# Refining a nanobody against a MerR family regulator

The starting design is a 112-residue nanobody (VHH) that sits against a largely helical surface of a MerR family transcriptional regulator from Alphaproteobacteria. Every structure and outcome here is computed, and none comes from a measurement.

Target sequence: MLISEFARRAGMSTDTVRFYVRKGLLAPATGRKGGSNPYQIFTEEHLDVARIIRMAQNLGFSLREIAALAAEYHDGAITAERSLELMRMQLARLEEKAAQVNAMVDYARAKVAWLETGQKGAEPLFGEYEGCWAEPATVKASAA

Starting binder: EVQLVESGGGLVQAGGSLRLSCVASGIFANINDMAWYRQPPGNERDWVATIEGDDIDYADSVKGRFTVSRDNAKNTLYLQMNSLEPEDTATYYCWDFNQDIWGQGTLVTVSS

Predicted complex (target, then binder):
Amino acid sequence: MLISEFARRAGMSTDTVRFYVRKGLLAPATGRKGGSNPYQIFTEEHLDVARIIRMAQNLGFSLREIAALAAEYHDGAITAERSLELMRMQLARLEEKAAQVNAMVDYARAKVAWLETGQKGAEPLFGEYEGCWAEPATVKASAA
Amino acid sequence: EVQLVESGGGLVQAGGSLRLSCVASGIFANINDMAWYRQPPGNERDWVATIEGDDIDYADSVKGRFTVSRDNAKNTLYLQMNSLEPEDTATYYCWDFNQDIWGQGTLVTVSS
Repeated sequence: MLISEFARRAGMSTDTVRFYVRKGLLAPATGRKGGSNPYQIFTEEHLDVARIIRMAQNLGFSLREIAALAAEYHDGAITAERSLELMRMQLARLEEKAAQVNAMVDYARAKVAWLETGQKGAEPLFGEYEGCWAEPATVKASAA
Repeated sequence: EVQLVESGGGLVQAGGSLRLSCVASGIFANINDMAWYRQPPGNERDWVATIEGDDIDYADSVKGRFTVSRDNAKNTLYLQMNSLEPEDTATYYCWDFNQDIWGQGTLVTVSS
């Protein structure tokens, strides 16, 4: 199948497909019959590869990490120790993101509690929680 | 959710320079692994440059004229475009290829 049909069936843009090919994550055959413009020929196996890449991205692996893992797998270098190392790295990254989300939750809880008092006492400041993520300007709380 | 906003496009004469910015925002925003693409009027999007950690790669048509950089403190990716040619006329997009998020684009017009 050609790139447009492949992209549609894989659920991705043709730009994404071309990027995967450039990164070496997909290796389609090249056709040039009758023209000056080469075209790429994709198979059902390439669809399976694309789905595996999407699953790894959903787990939070970058394409660079996925390409490195694919190379190690091809060379027979994936061991139980290597797998543990990679999952520990991903776990630490996810724990950092979870901490950022938890700080936003802490702000939201404090704000709800303050609003339930009828806005008595010290208003929770968004700036106290700002370090957990990139910051918006202070939201004007009071149109109500 | 992550949002990407490009800016800095405009009209420039051939031989001129522009610097485009791409600001990433949202809880999972980062600019470590990004690409620049451009879409000439009436054509498909073309790859311009990729930055992956410290590794930067350019399309042959822009190599030596365009430079990618970033400012992590501002979550901002830059594309410095020098020696602009009419063929560089396009809408320029930044792309987070790990999260598959595109910006809305910024138009660059290079007049002869």

Numbering runs sequentially along each chain and follows no antibody scheme. In the binder's CDR3, Trp95 and Phe97 rest on target Phe19, as does Thr50 from CDR2. Around them, binder Glu44, Arg45, Glu52 and Asp100 form salt bridges with target Arg18, Asp15, Lys23 and Arg54, respectively. CDR1 reaches a separate patch around target Val101.

Each step is compared with the reference, meaning the best design so far, and only improvements are carried forward.

## 1. F97S

Binder Phe97 lies against target Phe19 and Leu63, with a backbone hydrogen bond to Gln57. With F97S in place, predicted binding falls. No reliable pose emerges, but serine is probably too small and polar to cover this hydrophobic patch.

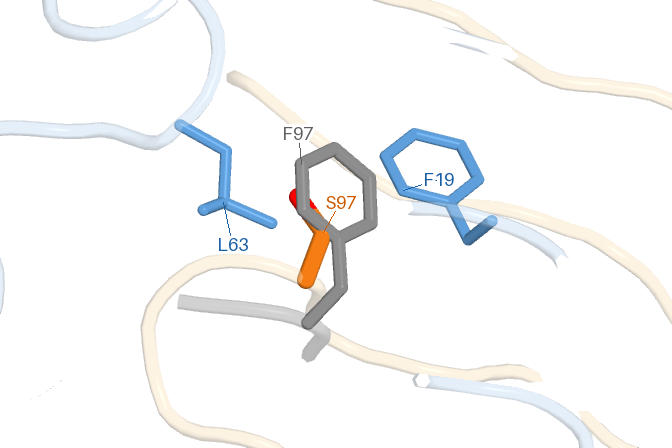
F97S beside target Phe19 and Leu63, with the old side chain gray, the new one orange and target residues blue. Each close-up shows one of several predicted models, with close polar atoms joined by dashes; only those that persist from model to model count as bonds in the text.

## 2. I27Y and D55E

Binder Ile27, in CDR1, contacts target Gln100, Val101 and Met104, while Asp55 in CDR2 grazes target Arg64. The variant is predicted to preserve affinity. Tyr27 meets target Met104 and Trp133, binder Phe28 picks up target Val101, and Glu55 has no lasting partner. This looks like an even trade, and the reference stays.

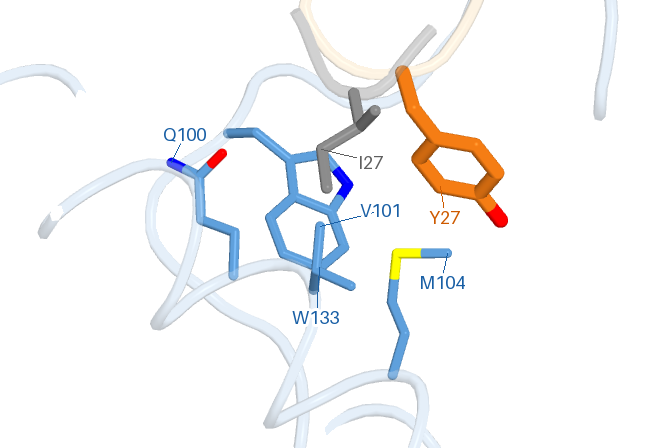
I27Y with target Gln100, Val101, Met104 and Trp133.

## 3. D55K and N98S

Binder Asp55 lies just within reach of target Arg64. In CDR3, Asn98 touches target Ser62 and hydrogen-bonds to the Leu63 backbone. Carrying both changes, the binder forms a much weaker predicted interaction than the reference. It cannot be placed confidently; lysine may repel Arg64, and serine may fall short of the loop.

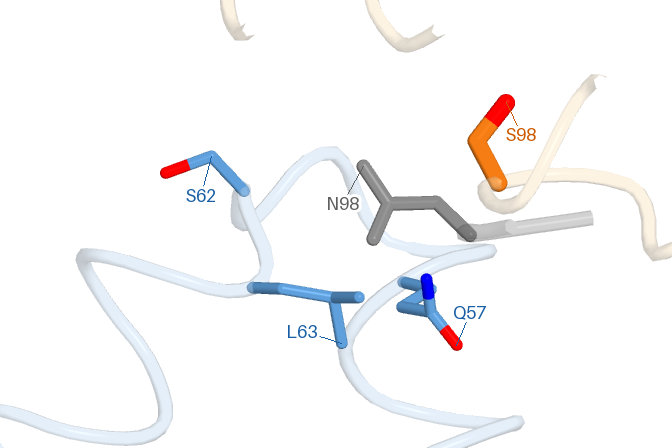
N98S with target Gln57, Ser62 and Leu63.

## 4. G53W and W95M

Binder Gly53, in CDR2, only brushes target Arg64, whereas Trp95 covers target Thr16 and Phe19. With this pair in place, computed binding falls sharply. The pose is uncertain, and either added bulk in CDR2 or loss of the broad CDR3 ring could be responsible.

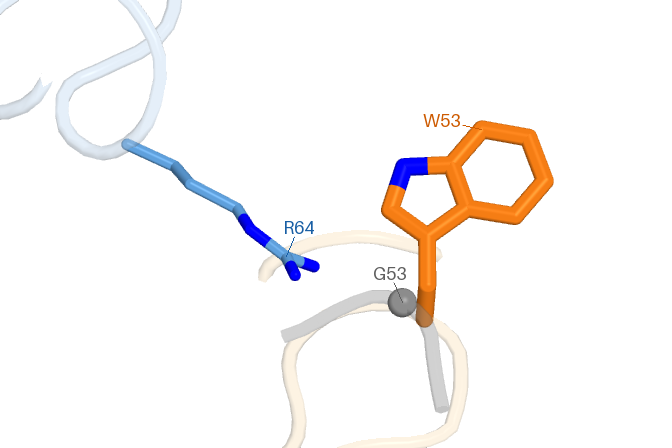
G53W laid onto the earlier design's pose, near target Arg64.

## 5. F28W

Binder Phe28, in CDR1, leans on target Lys97. F28W comes out as affinity-preserving in the prediction. Tryptophan keeps that contact, and binder Asn98 gains a backbone hydrogen bond to target Gln57. The larger ring apparently adds little and is not kept.

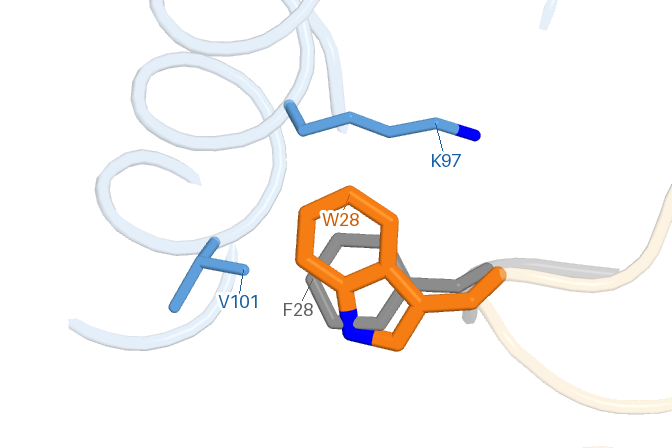
F28W with target Lys97 and Val101.

## 6. E52V

Binder Glu52 pairs with target Lys23 and makes a backbone hydrogen bond to Arg64. With valine here, the modelled interaction is far weaker than that of the reference. No dependable pose results. A branched, nonpolar side chain probably suits these basic surroundings poorly.

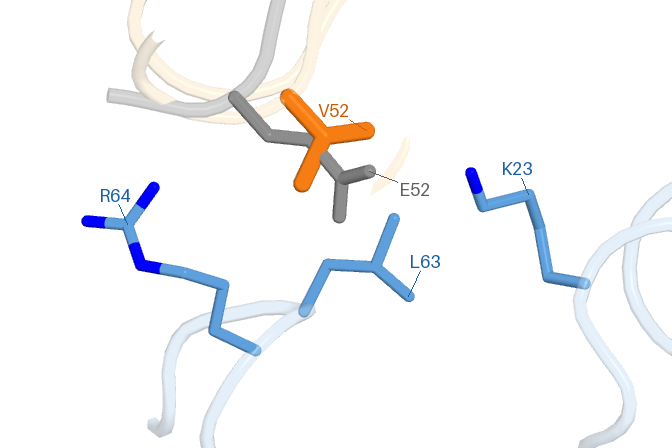
E52V with target Lys23, Leu63 and Arg64.

## 7. N98S

Binder Asn98, which holds the target at Ser62 and Leu63, now changes alone. With N98S in place, predicted binding drops. The pose is unresolved, though serine may miss the hydrogen bond that asparagine makes in this arrangement. The larger drop in step 3 suggests that D55K does harm of its own there.

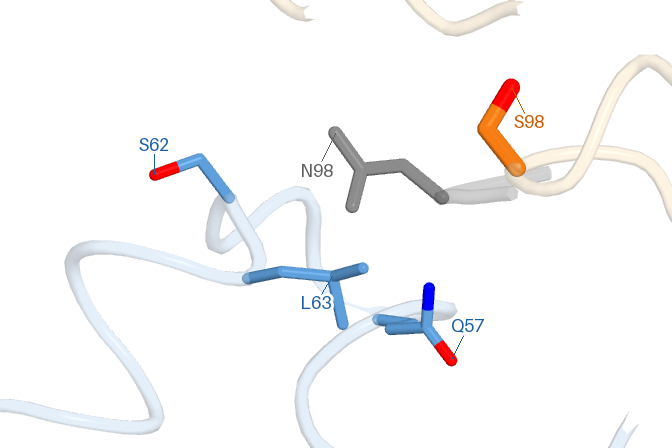
N98S near target Gln57, Ser62 and Leu63.

## 8. N98F and D100E

Binder Asn98 contacts target Ser62 and Leu63, and its CDR3 neighbour Asp100 pairs with target Arg54. The variant is predicted to lower affinity. Without a trustworthy pose, contacts cannot explain why. Glutamate keeps the charge, which casts suspicion on the bulky ring, but the two effects are not separated.

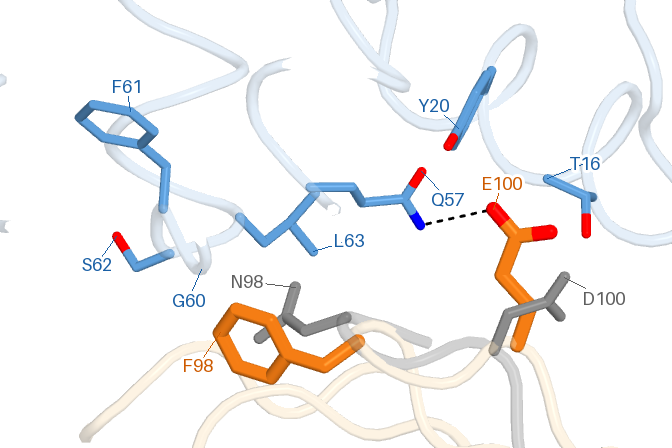
N98F and D100E with target residues including Thr16, Tyr20, Gln57, Ser62 and Leu63.

## 9. F97Y and N98A

Binder Phe97 covers target Phe19 and Leu63, while binder Asn98 bonds to the latter's backbone. Carrying both changes, the binder is expected to interact more weakly than the reference. The pose shifts: Tyr97 keeps both hydrophobic partners, Ala98 only skims target Gln57 and Asn58, and binder Phe28 leaves target Lys97. The lost contacts may explain the decline, though the added hydroxyl could also contribute.

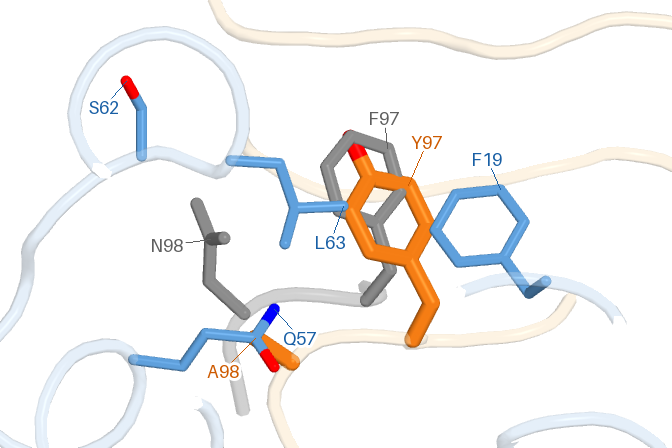
F97Y and N98A with target Phe19, Gln57, Ser62 and Leu63.

## 10. T50D

Binder Thr50 rests on target Phe19. With T50D in place, predicted binding rises, and this becomes the reference. Asp50 keeps the Phe19 contact and adds a salt bridge to target Lys23, and engaging both is the likely benefit. The binder also resettles, so its Glu52 meets target Leu63 while its Asn98 lets go of target Ser62 and Leu63.

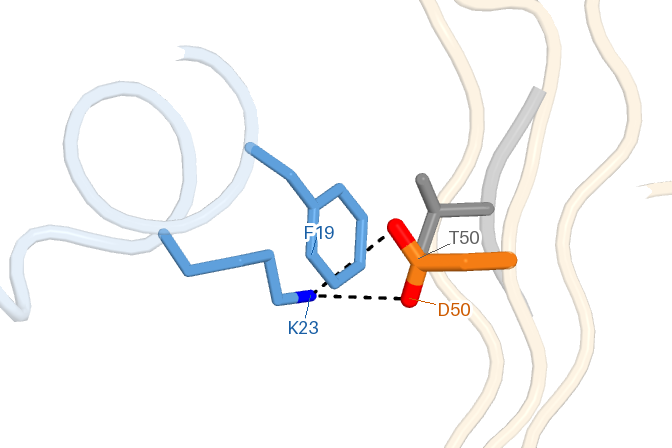
T50D with target Phe19 and Lys23.

## 11. D55E and W95Y

In the new reference, binder Asp55 forms a salt bridge with target Arg64, and Trp95 spans target Asp15, Thr16 and Phe19. The variant is computed to lower affinity greatly. It has no convincing pose. Tyrosine may cover too little of the helix, although the longer acid could also matter now that position 55 is engaged.

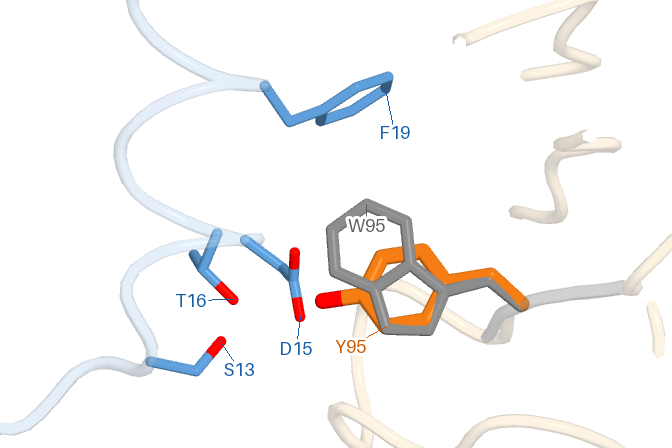
W95Y laid onto the earlier design's pose, with target Ser13, Asp15, Thr16 and Phe19.

## 12. D50Q and D57E

Binder Asp50 and Asp57, both in CDR2, pair with target Lys23, and Asp50 also touches target Phe19. With both replaced, the predicted interaction is weaker than that of the reference. Gln50 stays on Phe19, but both new residues turn to target Arg22, Gln50 through a hydrogen bond and Glu57 through a salt bridge. As the pose moves, binder Asp33 replaces Asp55 in pairing with target Arg64. The new contacts apparently fail to make up for leaving Lys23.

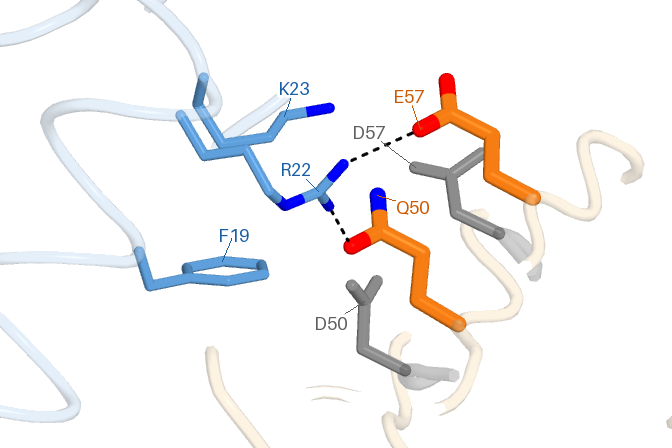
D50Q and D57E with target Phe19, Arg22 and Lys23.

## 13. E52F and W95N

Binder Glu52 now lies against target Ser62 and Leu63, bonding to the latter's backbone, while Trp95 covers the target helix around Thr16. With these changes in place, modelled binding falls steeply. No pose is well supported. Phenylalanine cannot make a side-chain hydrogen bond and asparagine offers little packing surface, so both may hurt.

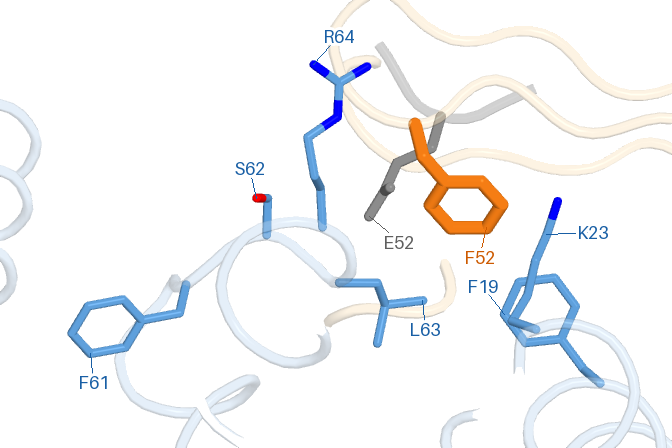
E52F with target Phe19, Lys23, Phe61, Ser62, Leu63 and Arg64.

## 14. F28G

Binder Phe28 has no persistent target contact in this reference. F28G is predicted to leave affinity about the same and is not kept. Glycine makes no lasting contact either, and a shift in pose breaks the bridge from binder Arg45 to target Asp15. Neither the ring nor that bridge seems essential.

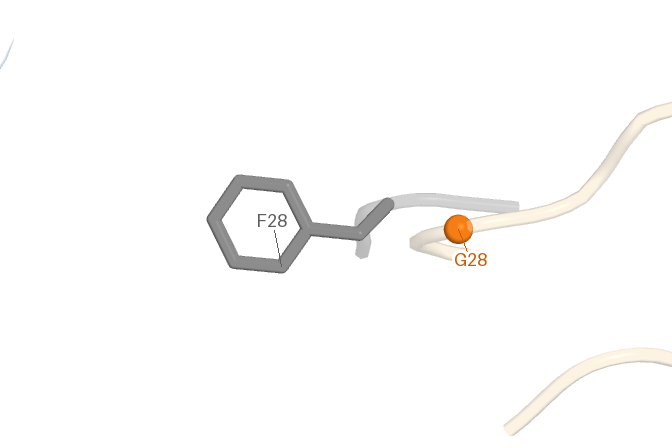
F28G, with no target residue close enough to be drawn.

## 15. D50W

Binder Asp50 touches target Phe19 and pairs with Lys23. Carrying D50W, the binder forms a predicted interaction that roughly matches the reference, so Asp50 stays. Trp50 spreads over target Phe19, Arg22 and Lys23, and binder Ile27, Asn98 and Asp100 gain contacts. Broader packing seems to offset the lost salt bridge.

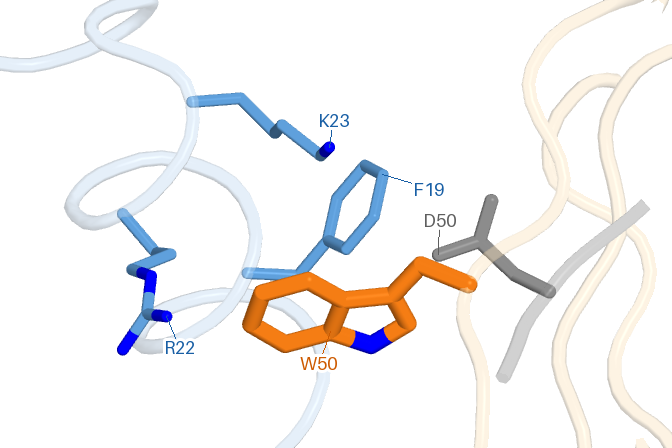
D50W with target Phe19, Arg22 and Lys23.

## 16. E52D and G53H

Binder Glu52 holds target Ser62 and Leu63, while Gly53 has no regular partner. With both changes in place, computed binding rises, and they join T50D in the reference. Asp52 retains the glutamate's contacts, and His53 meets target Ser62 and hydrogen-bonds to the Gly60 backbone. The pose adjusts, separating binder Arg45 from target Asp15. A closer fit to the target loop is plausible, but neither change can be credited alone.

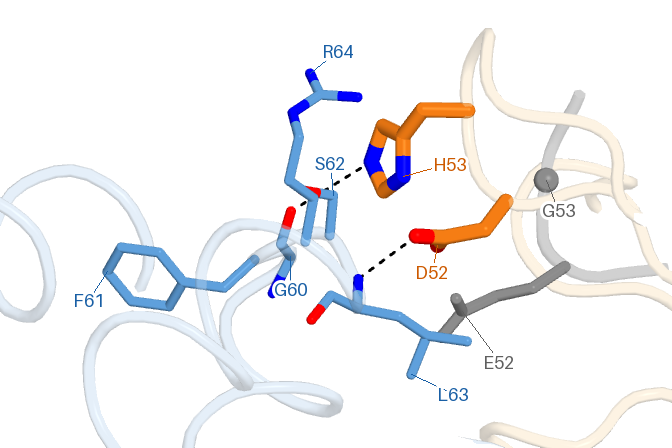
E52D and G53H with target Gly60, Phe61, Ser62, Leu63 and Arg64.

## 17. N98T and D100E

Binder Asn98 now rests on target Gln57, and Asp100 hydrogen-bonds to target Ser13. The variant is modelled as affinity-preserving, so the reference stands. Thr98 keeps Gln57 and adds a backbone hydrogen bond to target Arg54. Glu100 reaches target Met12, Ser13 and Thr16 and forms a salt bridge with Arg54. These richer contacts do not explain the level result.

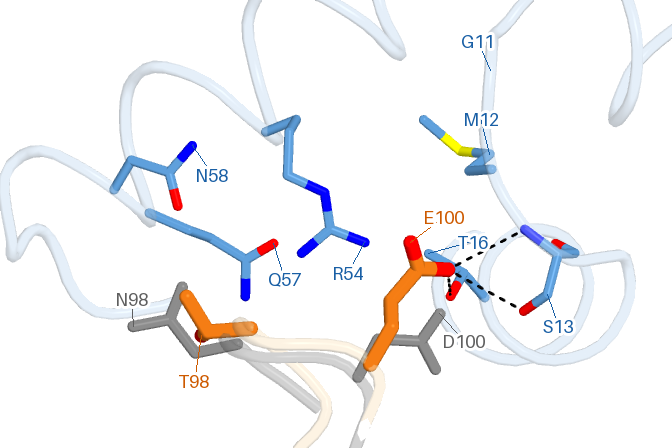
N98T and D100E with target residues including Met12, Ser13, Thr16, Arg54 and Gln57.

## 18. D33N and N98L

Binder Asp33, in CDR1, makes no sustained contact, and Asn98 leans on target Gln57. Carrying both changes, the binder forms a stronger predicted interaction than the reference, and both are kept. Asn33 still has no partner and Leu98 still touches Gln57, so the contacts leave the gain unexplained. Leucine may be easier to bury, or removing a charge may help.

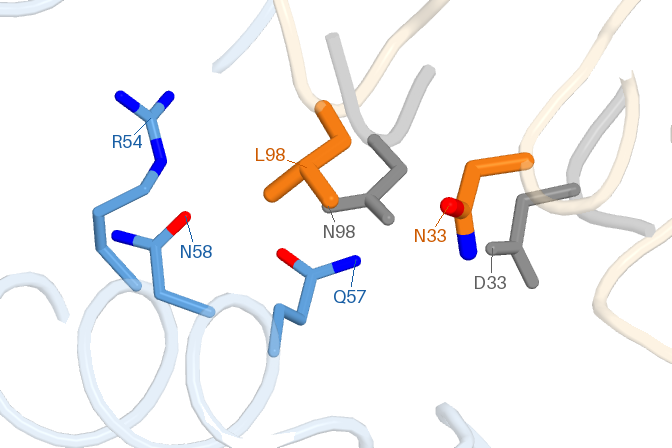
D33N and N98L with target Arg54, Gln57 and Asn58.

## The resulting design

The best design carries D33N, T50D, E52D, G53H and N98L. It is predicted to bind far better than the start, with moderate confidence in the modelled interface.

Final binder: EVQLVESGGGLVQAGGSLRLSCVASGIFANINNMAWYRQPPGNERDWVADIDHDDIDYADSVKGRFTVSRDNAKNTLYLQMNSLEPEDTATYYCWDFLQDIWGQGTLVTVSS

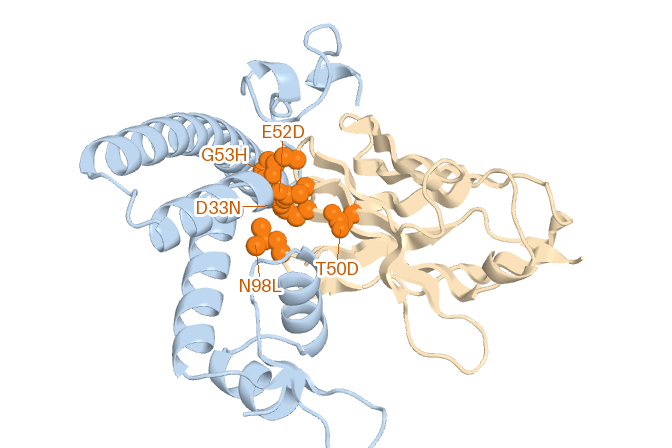
The whole final complex, with the target pale blue, the binder pale orange and side chains that differ from the start as orange spheres.

## What this target wants

The predictions favor an aromatic core, with binder Trp95 over target Asp15, Thr16 and Phe19, and binder Phe97 against target Phe19 and Leu63. The binder's framework supports this through Trp47 on target Arg22 and Trp102 on target Asp15.

They also favor an acidic CDR2: binder Asp50 and Asp57 for target Lys23, and binder Asp55 for target Arg64. Tryptophan serves about equally at position 50, apparently by packing instead. Binder Asp52 and His53 together suit the target loop around Ser62. In the final pose, binder Leu98 against target Gln57 is favored in combination with binder Asn33.

The predictions argue against serine at binder position 97, hydrophobic residues at 52 and probably lysine at 55. Every variant lacking Trp95 fares far worse, although each carries a second change. Changes at binder positions 27 and 28 make little difference, and extra contacts alone do not guarantee stronger predicted binding.